The target is spermine N(1)-acetyltransferase 1 from Sauria.

Target sequence: MSSNSLNRFRVRPAEPRDCTEILRLIKELAAFENMPNAVKVTETDLLRDGFGSRPFFQCLIAEANKDDAMQETDIVGFAMYYYTYDPWIGKLLYLEDFYVMDEYRGWGIGTELLKRLSQQSKPTAAACISLLLFGTSHL

Starting nanobody, numbered sequentially along the chain: EVQLVESGGGVVQPGGSLRLSCVASRIDYDLALVAWYRQTPGNQRDWLATIILDTPVRYADSVKGRFTVSRDNAKNTVYLQMNSLRPEDTALYYCRDMVGLYWGQGTLVTVSS

Predicted structure:
Amino acid sequence: MSSNSLNRFRVRPAEPRDCTEILRLIKELAAFENMPNAVKVTETDLLRDGFGSRPFFQCLIAEANKDDAMQETDIVGFAMYYYTYDPWIGKLLYLEDFYVMDEYRGWGIGTELLKRLSQQSKPTAAACISLLLFGTSHL
Amino acid sequence: EVQLVESGGGVVQPGGSLRLSCVASRIDYDLALVAWYRQTPGNQRDWLATIILDTPVRYADSVKGRFTVSRDNAKNTVYLQMNSLRPEDTALYYCRDMVGLYWGQGTLVTVSS
């Protein structure tokens, strides 16, 4: 018997209104990796590049409930990704950045984000998720 | 609190093989997104491979074809199988949980005659 009584968070596609919080989380990840000055992207860039007519990336966010009345949620994690095309394999999902705030780890948020991305990629041959981890590309 | 523990390091001759293991200190902690790294003295940690759930593993060019990452979900364990080892593979090997950003303490691999 699985327990579904612990719905303390949900995962959804990001919307333009989330750009402020997404940028905050990007900066938190960079600071955790000792690269606080590495983030060049602005909120305006995120709006233009992720939510315009031809988005360059997509993003899932995680919301944690502060109050069971569901009036307040915190944006506590994100997964930024994009699709590319491999002429032998087909559509590939590339996970660019992935982060969950420390205080919300152990809640299963990260696992749910990854499961949603895996489900999105399965209708094609592109079950290949590639991760370009923050910090490793700045050497 | 979650800790990662690598094991399986040791001394091996060139051309040999080792299998490293990565486990979480909490049985109920999912290792859904794990990366392997290695580090030589005086250098930054080098990324080697990443496994995400049951998706195909991505490898760094330097180890592609020689190293294989796998997962045993029943044991909540991630493995790094290292074959055709070379002296330049000598390093401290780490697993990292990329969901919680936890590092392990590392396990030493020495490839020498």

All structures and binding outcomes here are computer predictions, not measurements.

Q: How should a variant with A35S, R58K, R96K and M98Y rank against the starting design, our first template, in predicted binding?

A: About level, so the template stays. In CDR3, Y98 keeps methionine's contact with target L133 and adds a hydrogen bond to its backbone, while K96 loses arginine's salt bridge to target E33. In CDR2, K58 gives up a hydrogen bond to target S130. S35, like the alanine, makes no lasting contact. Gains and losses may cancel, or each may matter little.

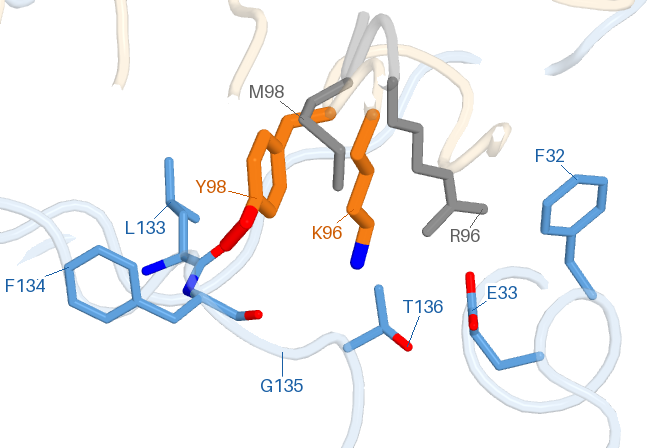
M98Y and R96K near target E33 and L133, with old side chains gray, new ones orange and target residues blue. Only one of the repeated predictions is pictured each time, with dashes for its possible hydrogen bonds; some don't hold up in repeat predictions, and the text doesn't count them.

Q: Are L33P, L53Y, P56N and G100R together expected to increase affinity?

A: No, a large decrease is expected, and the model cannot place the variant reliably. In the template, L33 in CDR1 sits against target F98, L114 and L131, and L53 against target L114 and K115. Binder P56 touches target C128, and the G100 backbone hydrogen-bonds to target R105. Losing both leucines could disrupt the hydrophobic interface, but this step cannot single out a swap.

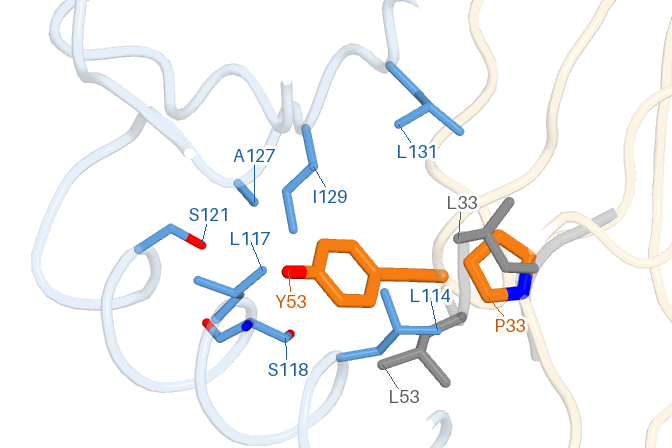
L53Y and L33P laid onto the template's pose, near target L114, S118 and L131.

Q: Judge L53Y alone: does predicted binding drop?

A: Yes, it drops, again without a dependable pose. The CDR2 leucine lies against L114 and K115 on a target helix, where a longer, rigid tyrosine ring may not fit. This swap could account for part of the previous step's loss.

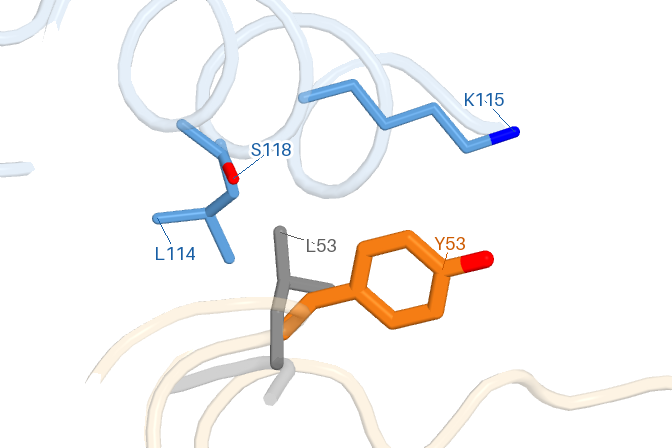
L53Y beside target L114, K115 and S118.

Q: Where should a variant with L33P, L53I, T55L and P56V rank in predicted binding?

A: Below the template, with its placement uncertain. The swaps alter both interface leucines, plus the CDR2 residues touching target I129 and C128. Proline at 33 is a plausible suspect, since it offers less reach than leucine and removes a backbone hydrogen-bond donor, but it is not tested alone.

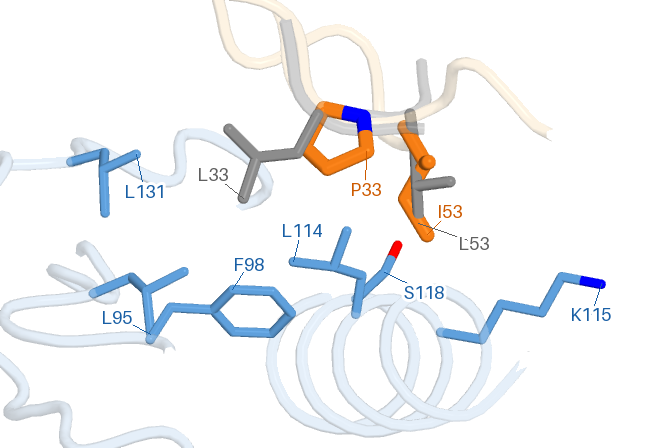
L53I and L33P laid onto the template's pose, near target F98, L114 and K115.

Q: Should Y29W, I52F, R96D and L101W raise predicted affinity?

A: No, a decrease is expected, and no convincing pose emerges. In the template, Y29 only grazes target G106, I52 rests on target L114 and I129, and L101 meets target F32. Larger rings could crowd these sites. R96D also puts a negative charge where arginine pairs with target E33, so repulsion may contribute.

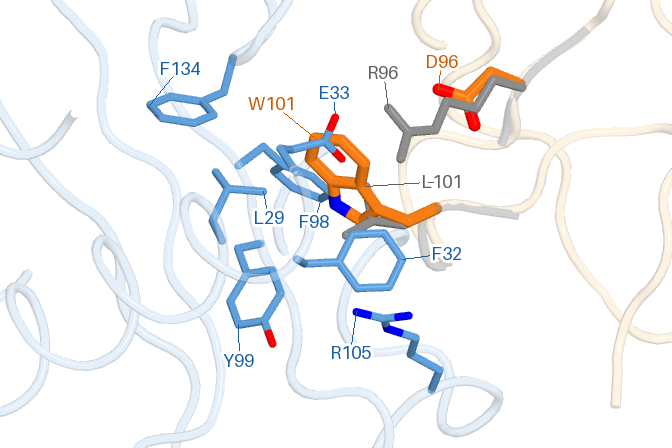
L101W and R96D laid onto the template's pose, near target F32 and E33.

Q: With T50W, T55F, M98V and V99F, does modelled binding fall?

A: Yes, it falls, and the pose is unresolved. The original T50, T55 and V99 fit against target L131, I129 and F98, respectively. Aromatic rings may be too much bulk there, while valine at 98 may fall short of methionine's partner, target L133.

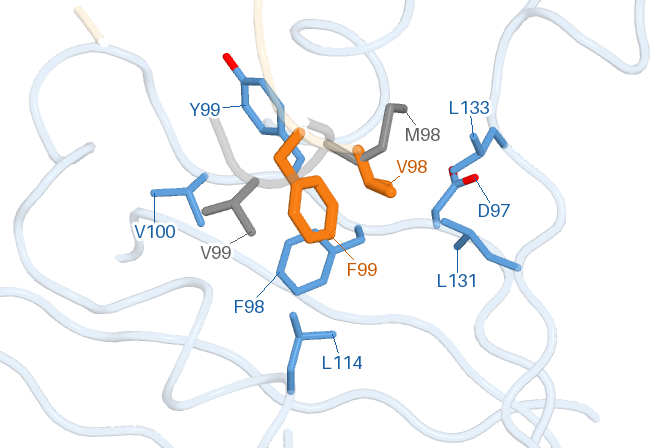
V99F and M98V laid onto the template's pose, near target F98, V100 and L133.

Q: How should the Y29D, P56I and V99I variant rank in predicted binding?

A: Above the template, which it replaces. In CDR3, I99 keeps valine's contact with target F98 and also reaches target V100 and G110, suggesting that one extra carbon fills available space. D29 still only skims target G106, and I56 trades target C128 for a faint touch on S118.

The pose also shifts. Binder L101 gains target L29 and E33, while T55 and R58 lose their contacts, so the credit cannot go to I99 alone.

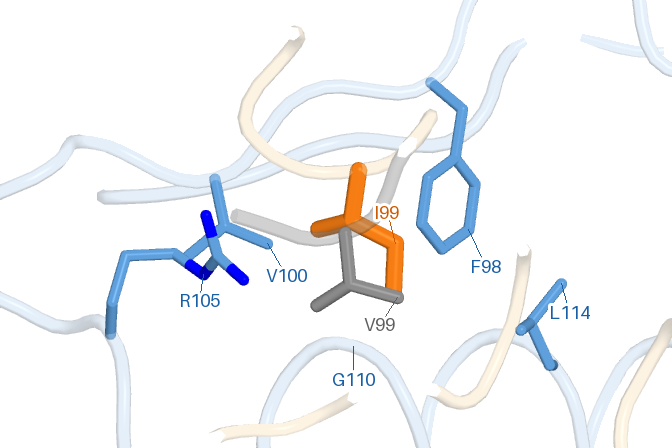
V99I among target F98, V100 and G110.

Q: Is D30Y expected to increase affinity?

A: No, little change is expected, and D30 stays. This CDR1 aspartate hydrogen-bonds to the backbone of target G110 and T111 and to the T111 side chain, at the start of a helix, where a negative charge is usually welcome. Tyrosine gives that up and just brushes target R105. Binder I99 gains a contact with that arginine, but the contacts do not really explain why the loss costs so little.

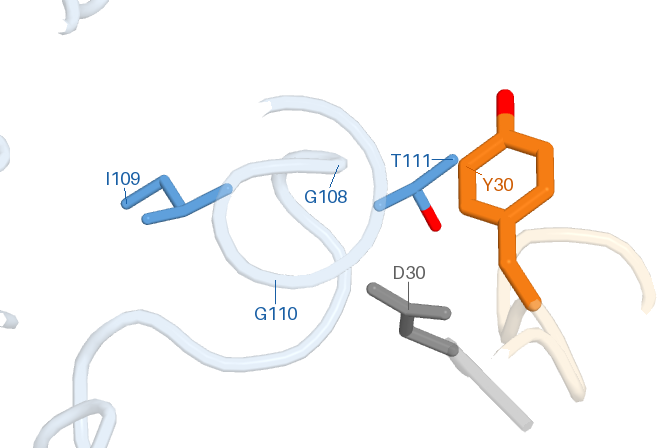
D30Y beside target G108, G110 and T111.

Q: Judge R58K alone: does predicted binding weaken?

A: No, it holds steady, and the template is kept. In the shifted pose, R58 has no stable partner, and lysine only grazes target C128 and I129. There seems to be little at stake.

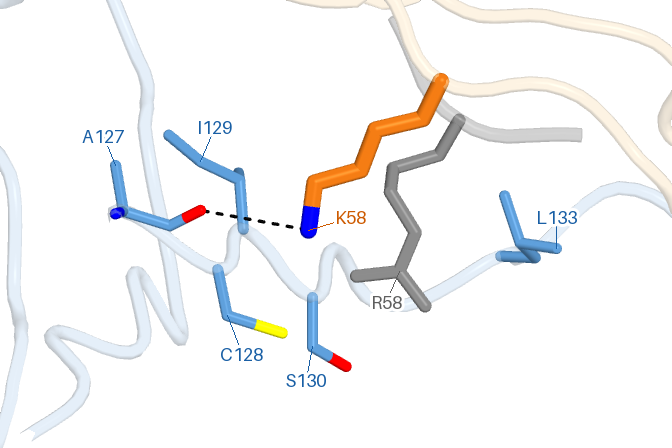
R58K near target C128, I129 and S130.

Q: Where should M98F rank in predicted binding?

A: Above the template, and it is carried forward. The methionine by now makes only a glancing contact with target F98, whereas the new ring settles against target L133. Elsewhere, binder L33 gains contact with target L114, L101 trades target E33 for Y99, and the I99 backbone hydrogen-bonds to target R105.

A rigid hydrophobic ring may help seat CDR3. Tyrosine also reaches target L133 in the first step, where accompanying swaps or the earlier pose could mask a benefit.

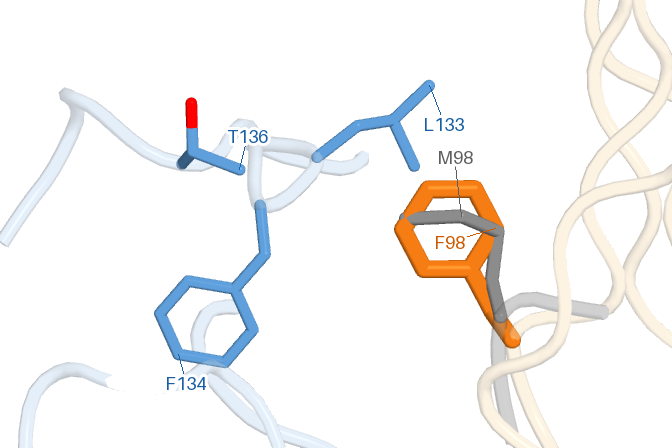
M98F beside target L133, F134 and T136.

Q: Are L33Y, V57T, G100Y and L101I expected to strengthen binding?

A: Yes, an increase is expected, and all four join the template. Y33 keeps target F98 and L114 and exchanges L131 for L95. Y100 replaces glycine's backbone hydrogen bond to target R105 with side-chain packing on target V100 and R105. I101 retains target L29 and Y99 but releases F32, and position 57 stays out of contact.

Binder I52 and R58 also engage target L131 and the I129 backbone, respectively, and framework Y37 meets target G135. The new rings plausibly cover more of the target's surface, though neither is tested separately.

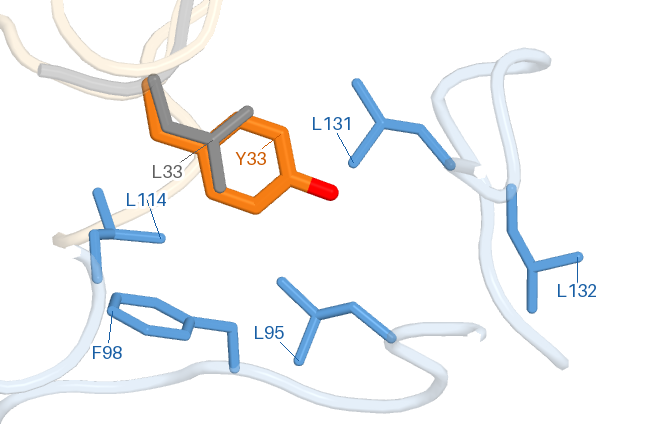
L33Y among target L95, F98, L114 and L131.

Q: With R26Q, I52M, L53M and I101L, does predicted binding drop?

A: Yes, sharply. The methionines keep the same partners, target L114, L131 and K115, and L101 trades target Y99 for F32. Q26 removes a positive charge near target R105, but also most of the packing there. Binder D30 loses its hydrogen bonds to target T111, and Y37 leaves target G135. Flexible methionines may fit less snugly, but the contacts do not explain so large a fall.

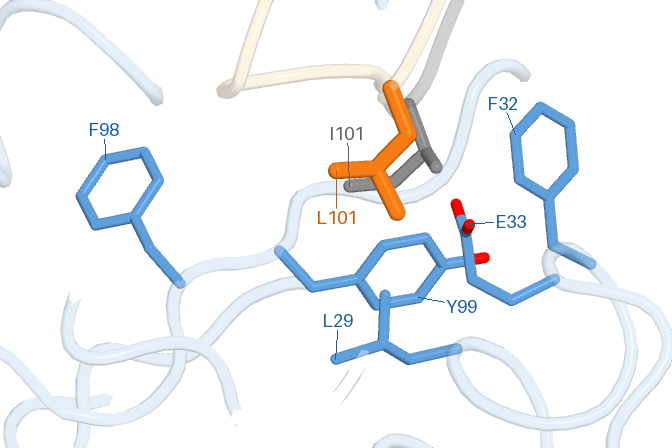
I101L near target L29, F32 and Y99.

Q: How should the R26Y, T50I and R58W variant rank in predicted binding?

A: Below the template. Y26 preserves the packing on target R105 without the like charge. However, I50 loses threonine's contact with target L133, and W58 holds neither the target's I129 backbone nor L131. Binder I52 also loses target L131, which framework W47 picks up. The bulkier residues may unsettle CDR2 along this stretch.

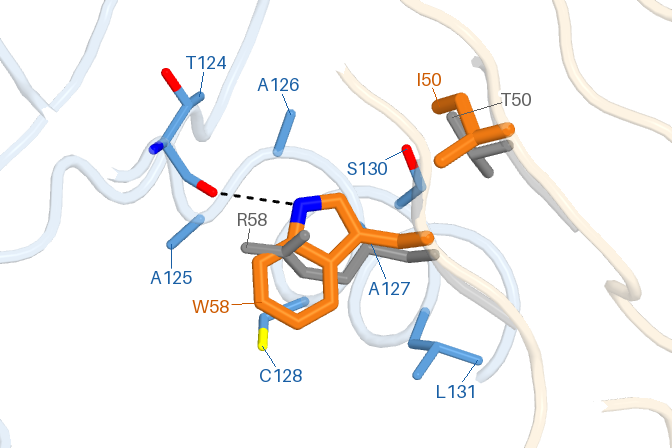
R58W and T50I near target C128, S130 and L131.

Q: Is A32P expected to improve affinity?

A: No, a large decrease is expected. Proline presses against target T111 and L114, which alanine hardly reaches, yet its neighbours suffer. Binder D30 loses its hydrogen bond to the target's T111 backbone, and Y33 comes off target F98. Proline's ring probably distorts CDR1 or pushes it away, outweighing the local gain.

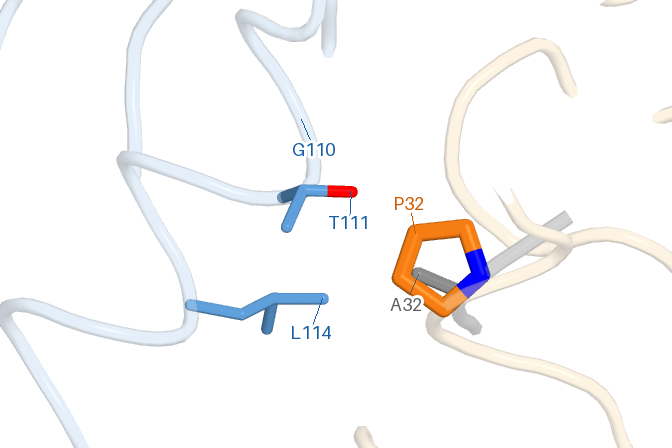
A32P against target G110, T111 and L114.

Q: Judge R58N: does modelled binding decline?

A: No, it holds steady, so R58 stays. Asparagine gives up the hydrogen bond to the target's I129 backbone and the packing on L131, leaving a light touch on target L132. Binder Y37 also loses target G135. As with lysine earlier, the result suggests that arginine is dispensable here.

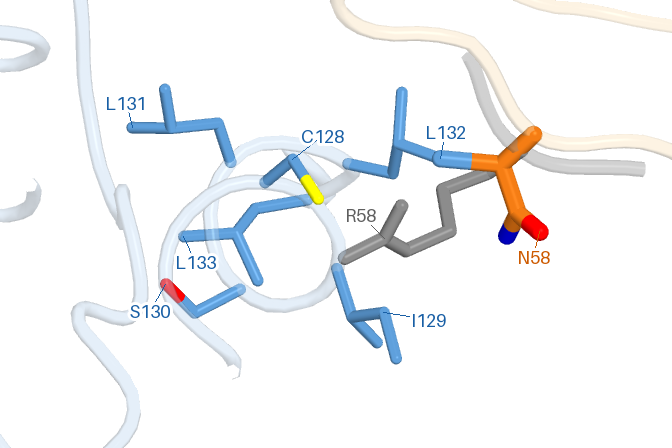
R58N near target I129, L131 and L132.

The best design carries Y29D, L33Y, P56I, V57T, M98F, V99I, G100Y and L101I. Its predicted binding is far better than the starting design's, with moderate confidence in the interface.

Final sequence: EVQLVESGGGVVQPGGSLRLSCVASRIDDDLAYVAWYRQTPGNQRDWLATIILDTITRYADSVKGRFTVSRDNAKNTVYLQMNSLRPEDTALYYCRDFIYIYWGQGTLVTVSS

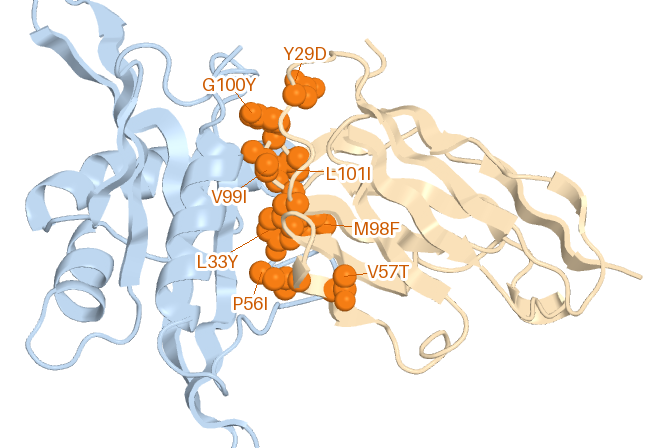
The final complex, with the target pale blue, the binder pale orange and side chains that differ from the start as orange spheres.

The predictions favor closely fitted hydrophobic side chains over the target's L95, F98, V100, L114 and L131. The binder supplies these with tyrosine at 33, isoleucine at 52 and 99, and leucine at 53. On the flanks, binder Y100 lies against target R105, I101 meets target L29 and Y99, and a ring at 98 ends up against target G135. Of the retained swaps, only M98F shows a predicted gain on its own.

Polar contacts surround this core in the final model, with binder D29 pairing with target R105, D30 with target T111, and R96 with target E33. These may be less essential, since replacing binder D30 or R58 alone changes little.

The predictions argue most directly against proline at binder position 32 and tyrosine at 53. With less certainty, because the swaps come in groups, they also disfavor proline at 33, large rings at 50, 52, 55, 99 and 101, methionines at 52 and 53, and an acidic residue facing target E33.